Q: The target is an AsnC family transcriptional regulator from Sphingomonadaceae.

Target sequence: MSSNGKLDGFDRKILACVQENGGIGPSELSTMIHLSPAQCSRRLQRLKDEGYVEKIAGILARPRLNLNVSSYIIVKIKDHGADTETRFKQLVDALPEVTSCEYIAGDADYILRVVTRDLESYSEFISNKLMVGGDIVSIRSNIILKGMKQTTALPLDYC

Starting minibinder: GMVIDGGGELVYSFTLDRNSPVDLEEIKEAIKLAKEQKDPEIKKKLFKIAEFLARYREKWLAKN

A model of the two together, with the target as the first chain:
Amino acid sequence: MSSNGKLDGFDRKILACVQENGGIGPSELSTMIHLSPAQCSRRLQRLKDEGYVEKIAGILARPRLNLNVSSYIIVKIKDHGADTETRFKQLVDALPEVTSCEYIAGDADYILRVVTRDLESYSEFISNKLMVGGDIVSIRSNIILKGMKQTTALPLDYC
Amino acid sequence: GMVIDGGGELVYSFTLDRNSPVDLEEIKEAIKLAKEQKDPEIKKKLFKIAEFLARYREKWLAKN
């Protein structure tokens, strides 16, 4: 039994199933683990209520949507003044091509995940949207040539 | 240049700097690597990246 926010083995199995199929219901869960559908339903609802499942969203097939360039962009901004960082955050929040932005340790400041249709649109994105305002000194673009592992699954054994 | 990241993805990495154009040696490197690739999809992407770098350099030179 989970206590004080800790997960038990059944909870971890339920989360493992949910992260592979967010629409999975209690009946299907019960066929995959040694609990009744009623027990699966109660545990799943508790796990959602306790915030272990942030949201359920579809994972879209980028090639079918003609989104053929994926990159990680490491960004160095000109300074770390509050105005510069505020403008940078506002810029990134306004760019739908940017699917994540993280502040990182080290010599660089931020890492962005970027998706565009092709290299022509990538060029336009960098030149006309990202690099416009003068706050970004340089970027290191890392265009993905081949995906080797793509998963949203978390390593639940650490729980 | 070509790098395998910590997740095992194959990426092509290059730097774009506000204060300088793309170096011609960077473009030559991308072409050289493209010629060396056996995988036709990776080869095609590297040639397109070389073209992108050349066009970005031209845009930078025209603006600066």

A: All structures and outcomes here are computational predictions, with no experimental check.

Q: The first round makes the binder replacements V11I and L46E. What happens?

A: V11, on the binder's second strand, lies against target N142, I143 and I144, while L46, on its second helix, meets target L145. Predicted affinity decreases, so the starting sequence remains the working design. I11 loses I143, and E46 hardly reaches L145. Glutamate probably suits that nonpolar neighbor poorly, though either replacement could be responsible.

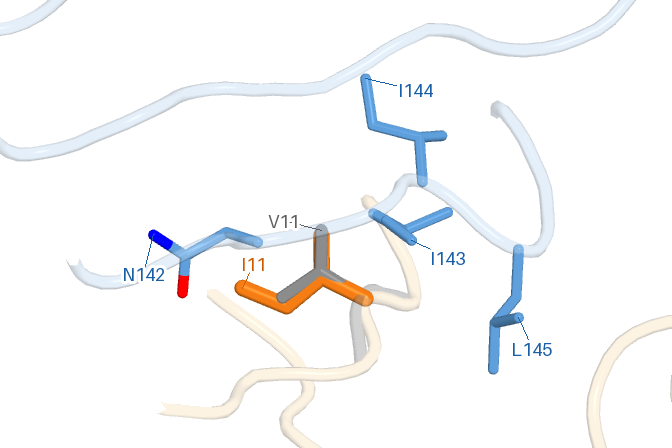
V11I beside target N142, I143, I144 and L145, with the old side chain gray, the new one orange and target residues blue. The close-ups each come from a single predicted structure, whose polar contacts are dashed; only those that persist from model to model count as bonds in the text.

Q: What about G8E, F14Y, K45T and K48L together?

A: On the strand, G8 grazes target M148, and F14 contacts target S141 and I143. On the helix, K45 touches target L145 and hydrogen-bonds to its backbone, while K48 grazes target L119. Predicted affinity is about the same, and none is kept. Y14 adds a hydrogen bond to S141, and T45 and L48 meet L119, but position 45 gives up L145 and other nearby contacts lapse. Gains and losses may cancel.

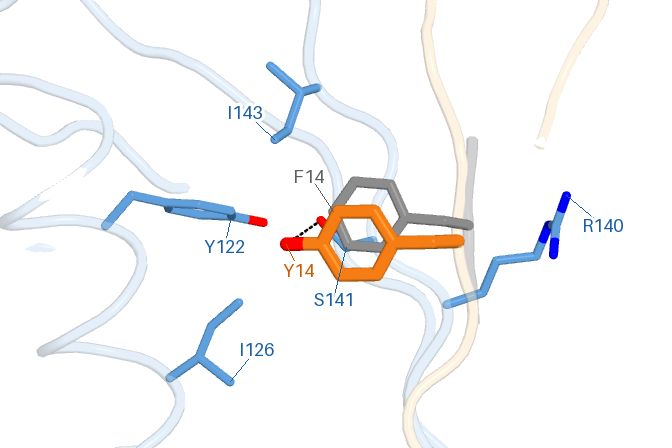
F14Y with target Y122, I126, R140, S141 and I143.

Q: And K59R, farther along the second helix?

A: K59 only brushes target S123 and S127. Predicted affinity holds steady, so lysine stays. Arginine hydrogen-bonds to S123, perhaps gaining little over bonding to water.

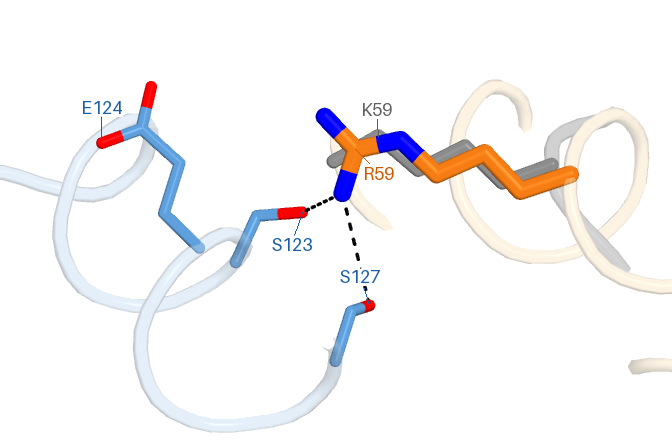
K59R near target S123, E124 and S127.

Q: What does Y12L do on the second strand?

A: Y12 pairs its backbone with target I143 and rests against target L145. The replacement decreases predicted affinity and is dropped. Leucine preserves the pairing but loses L145, suggesting that the ring covers this surface better.

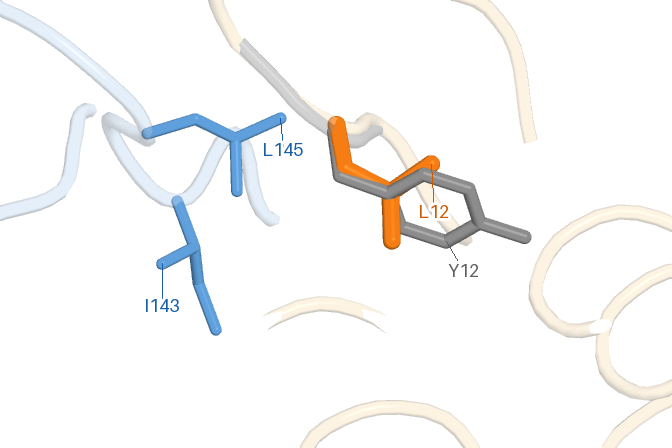
Y12L with target I143 and L145.

Q: How does F14L fare?

A: F14 pairs with the backbone of target S141 and touches both that residue and I143. Predicted affinity decreases, and phenylalanine stays. Leucine holds on to S141 but no longer reaches I143, so the larger ring probably supplies useful nonpolar contact.

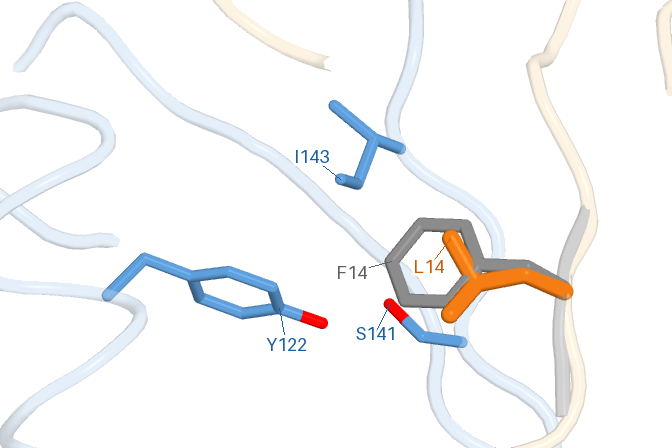
F14L beside target Y122, S141 and I143.

Q: What about L10K, on the same strand?

A: L10 makes backbone hydrogen bonds with target L145 and K146 and leans against L145. With lysine, predicted affinity decreases, so it is not kept. The backbone bonds survive, but the packing against L145 goes. A charged side chain is likely a poor partner for that leucine.

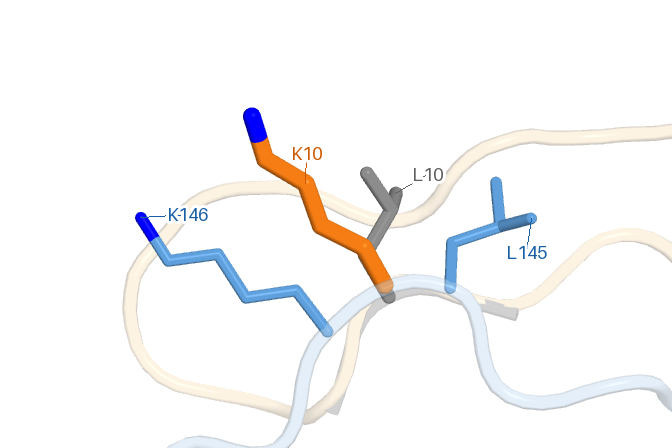
L10K with target L145 and K146.

Q: The next round pairs E9S with K45M. What follows?

A: E9 lies against target I144, and K45 touches target L145 and bonds to its backbone. Predicted affinity increases, and both replacements enter the working design. S9 hydrogen-bonds to the backbone of target M148. M45 gives up lysine's hydrogen bond but contacts both target L119 and L145. Its flexible, nonpolar chain plausibly suits those leucines, although the two effects cannot be separated.

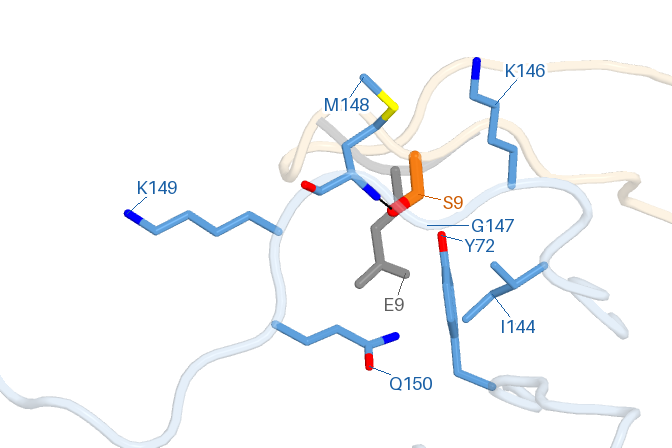
E9S among target Y72, I144 and K146 through Q150.

Q: What do L16N and I42L do from there?

A: L16, on the strand, touches target I139 and pairs with its backbone. I42, on the helix, skims target L145. Predicted affinity decreases sharply, and neither is kept. N16 still meets I139 and L42 settles against L145, but binder M2, S9 and D17 lose contacts. Placing a polar amide in a hydrophobic patch may be the main cost.

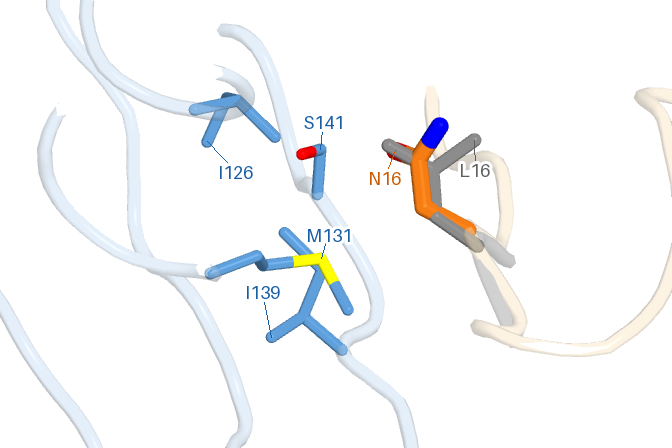
L16N with target I126, M131, I139 and S141.

Q: And M2L with A30V?

A: M2, on the first strand, touches target L145, while A30, on the first helix, has no lasting target contact. Predicted affinity is essentially unchanged, as is the working design. Neither new residue engages the target consistently, which suggests that M2's contact is dispensable.

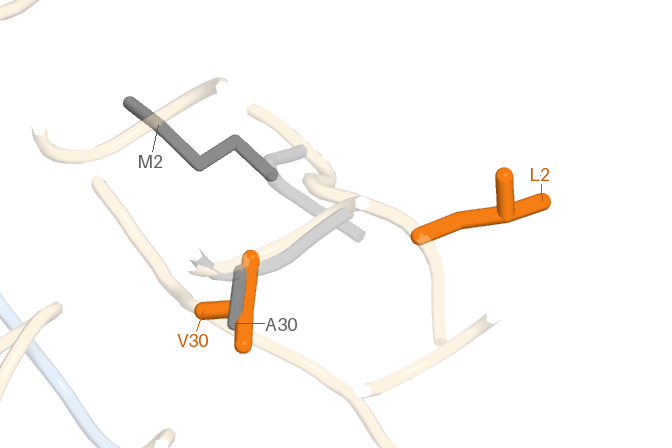
M2L and A30V, with the old binder laid onto the new pose and no target residue near enough to draw.

Q: What does K59R do now that the binder carries S9 and M45?

A: K59 still just brushes target S123 and S127. There is little change in predicted affinity, and lysine remains. Arginine hydrogen-bonds to both serines, and binder D5 gains contact with target Y72. Extra contacts need not bring a net benefit.

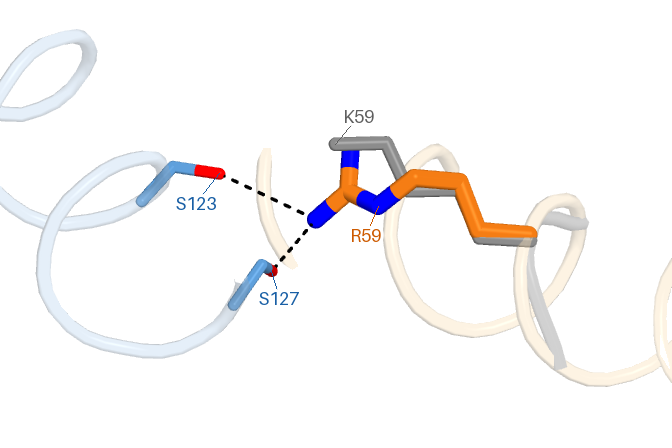
K59R beside target S123 and S127.

Q: How about S13L and F14T, in the middle of the second strand?

A: S13 hydrogen-bonds to target R140 and N142, and F14 covers target S141 and I143. Predicted affinity decreases greatly, so both are discarded. L13 touches R140 without those hydrogen bonds, and T14 retains only the backbone pairing. Binder F52 gains target I126 and I143, apparently too little to offset losing both the hydroxyl and the ring.

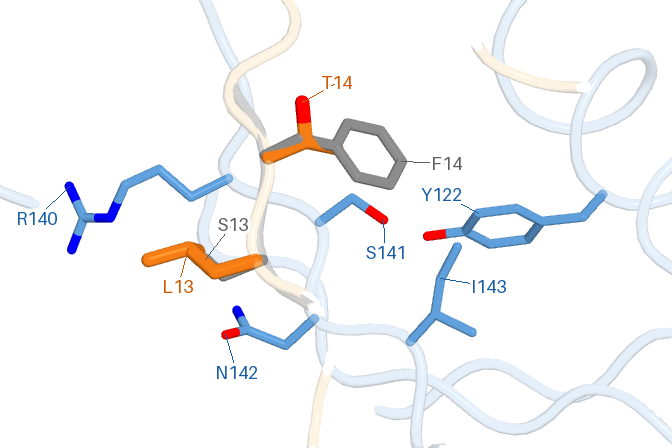
F14T and S13L with target Y122, R140, S141, N142 and I143.

Q: This round combines D5M, G7W, Y12V and L46M. What is the result?

A: D5, on the first strand, grazes target Y72, and G7, in the following loop, grazes target M148. Y12 and L46 both meet target L145. The combination decreases predicted affinity and is set aside. V12 keeps L145 and its backbone pairing, but M5, W7 and M46 find no stable partner. Binder S9 and L10 also lose hydrogen bonds, so that end of the strand may loosen.

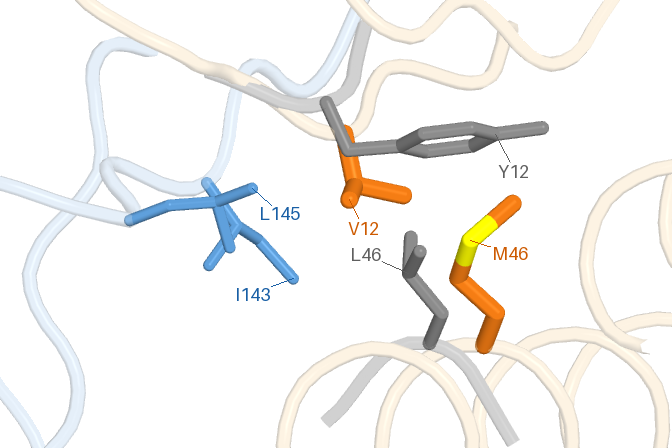
Y12V and L46M near target I143 and L145.

Q: What happens with Y12R and L16R?

A: Y12 sits against target L145 and L16 against target I139, and both take part in backbone pairing. Predicted affinity decreases steeply, and the working design stands. The variant cannot be placed reliably on the target, so its contacts are unknown. Charges facing these hydrophobic residues are a plausible cause.

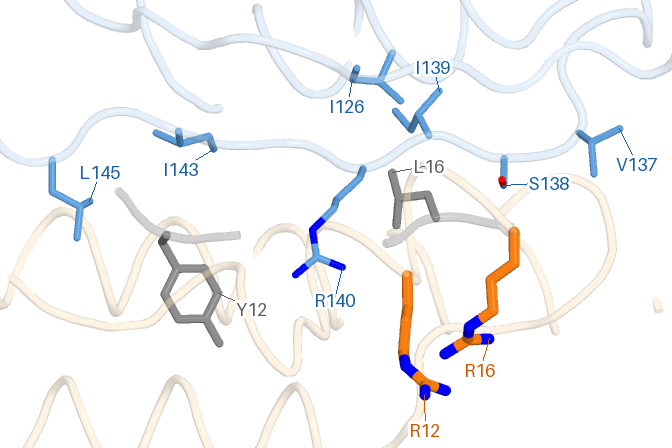
L16R and Y12R laid onto the earlier design's pose, near target I126, I139, R140, I143 and L145.

Q: And R18F, in the loop after the strand?

A: R18 hydrogen-bonds to the backbones of target M131 and I136 and pairs with target V137. Here predicted affinity decreases, so arginine stays. Phenylalanine touches M131 and V137 and keeps the pairing, but the bonds to M131 and I136 disappear. This target loop seems to prefer a hydrogen-bond donor to a nonpolar ring.

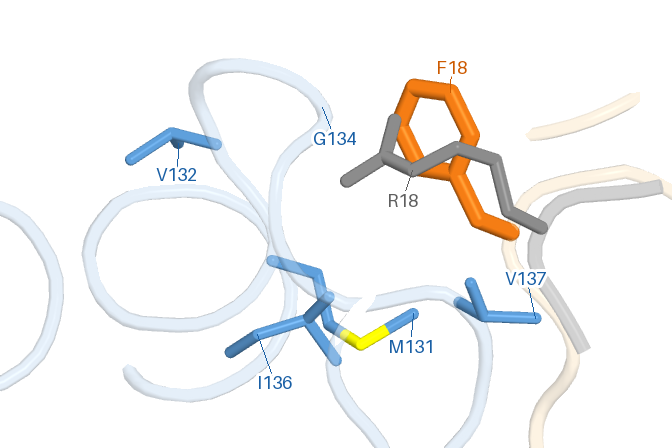
R18F with target M131, V132, G134, I136 and V137.

Q: What does I49R do on the second helix?

A: I49 nestles against target L119 and I143. A large decrease in predicted affinity follows, and isoleucine is retained. No dependable arrangement of the complex emerges, probably because a long, charged side chain is hard to bury between those nonpolar residues.

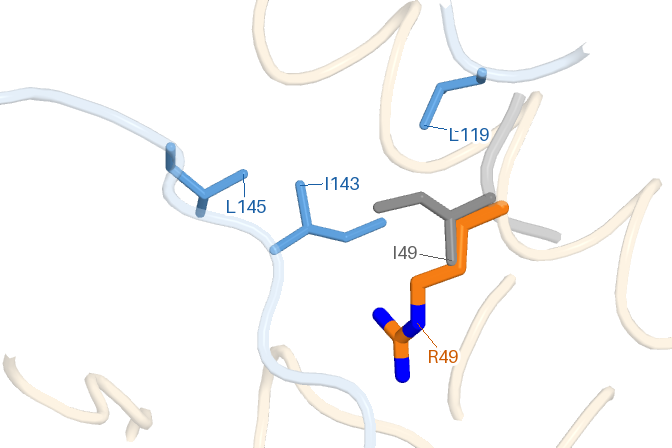
I49R beside target L119, I143 and L145.

Q: How do S9N, T15V, K44R and F52M fare together?

A: On the strand, S9 bonds to the backbone of target M148, and T15 skims target I139 and R140. On the helix, K44 has no regular target partner, and F52 touches target S123. Predicted affinity increases, and all four join the working design. N9 and M52 preserve the earlier contacts, V15 rests against R140, and R44 stays clear. Binder D5 also gains target Y72, and binder Y56 gains S123. Valine's preference for strands may help, but no single replacement can be credited.

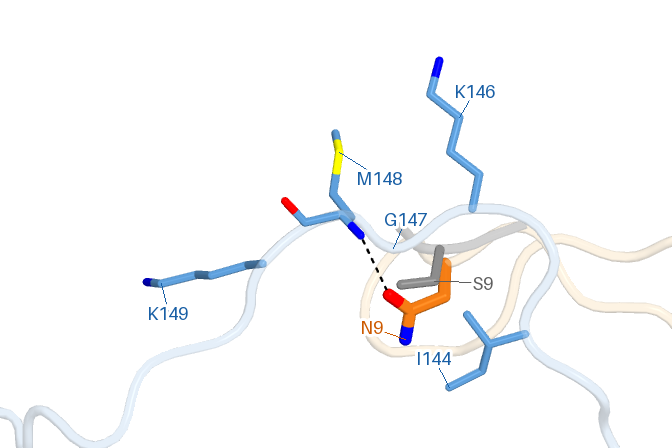
S9N with target I144, K146, G147, M148 and K149.

Q: What about Y56F, on the second helix?

A: Y56 touches target S123 and hydrogen-bonds to it, including its backbone. Removing the hydroxyl increases predicted affinity, and F56 is carried forward. The hydrogen bonds go, but the ring now lies against target I126 as well as S123. Nonpolar contact is probably worth more here than bonds that require a hydroxyl to shed water.

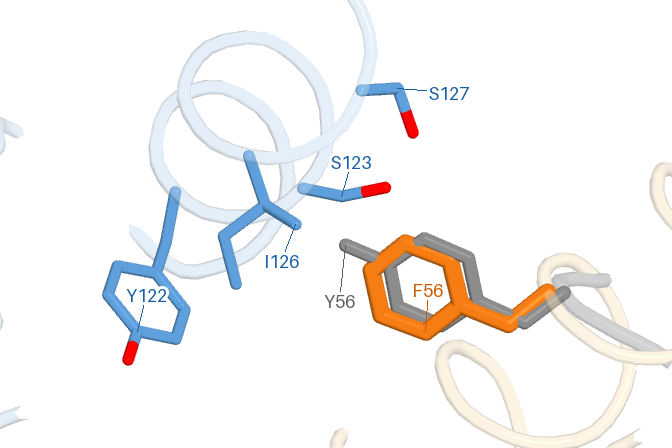
Y56F near target Y122, S123, I126 and S127.

Q: And N9E with V11L?

A: N9 bonds to the backbone of target M148, while V11 spans target N142, I143 and I144. Predicted affinity decreases, and neither is adopted. E9 makes only glancing contacts, L11 retains just I144, and binder D5 loses target Y72. Glutamate's side chain cannot donate a hydrogen bond as serine and asparagine can, and leucine may fit less neatly than valine. Either could account for the result.

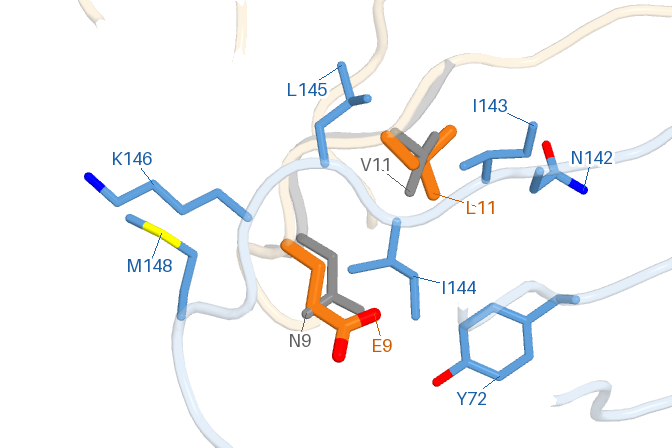
N9E and V11L with target Y72, N142 through K146, and M148.

Q: What comes of G8S, K48L, I49S and K59R?

A: G8 lightly touches target M148, as K48 does target L119 and K59 does target S123 and S127. I49 sits against target L119 and I143. Predicted affinity decreases substantially, and the set is dropped. S8 remains marginal, L48 meets L119 and R59 bonds to S127, but S49 scarcely reaches its partners. Losing isoleucine is the likeliest cause, since K48L and K59R both appear in neutral rounds, though it is not isolated here.

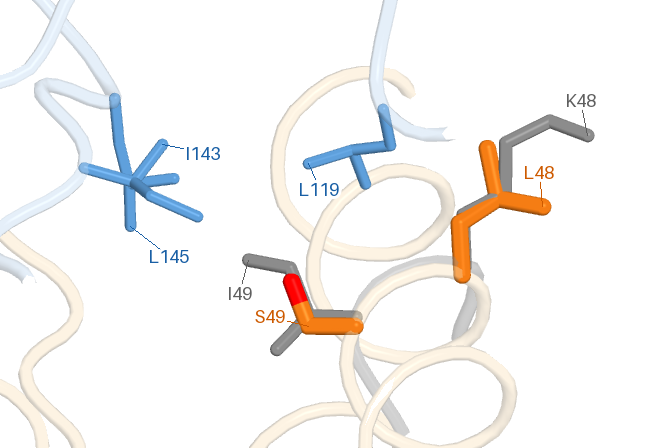
I49S and K48L beside target L119, I143 and L145.

Q: Which design comes out best overall?

A: The working design after Y56F, which differs from the start by E9N, T15V, K44R, K45M, F52M and Y56F. Its predicted affinity is far higher than the starting design's, and its interface is modelled with confidence.

Final sequence: GMVIDGGGNLVYSFVLDRNSPVDLEEIKEAIKLAKEQKDPEIKRMLFKIAEMLARFREKWLAKN

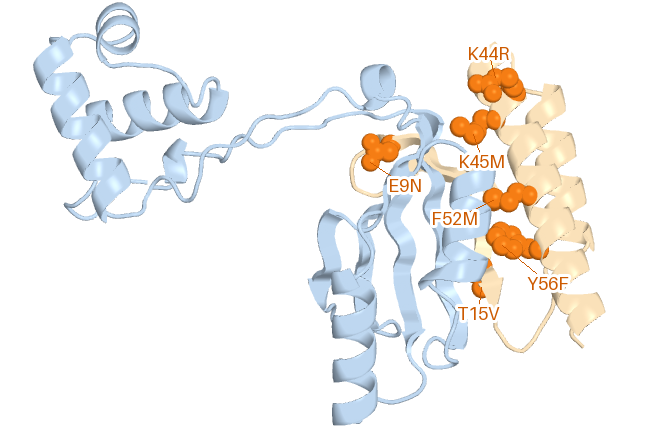
The whole final complex, with the target pale blue, the binder pale orange and side chains that differ from the start as orange spheres.

Q: What does this target want from a binder?

A: The predictions favor a binder strand that pairs its backbone along target V137 to K146 and covers target I139, I143 and L145 with hydrophobic side chains. In the binder, that means leucine at 10 and 16, aromatic rings at 12 and 14, and probably a compact valine at 11. Several variants keep the backbone pairing yet lose predicted affinity, so side-chain fit appears to matter too.

The binder's second helix completes that cover, with I49 against target L119 and I143, M45 and L46 at target L145, and phenylalanine in preference to tyrosine at 56, beside target I126. Polar groups are favored where they have specific partners: R18 for the target's loop backbone and, on evidence from combined replacements, S13 for target R140 and N142 and a small neutral donor at 9 for target M148.

The predictions argue against charged or small polar residues on the hydrophobic face, especially at binder positions 49, 16 and 10, and against shrinking the rings at 12 and 14. They show little reward for extra hydrogen bonds from position 59.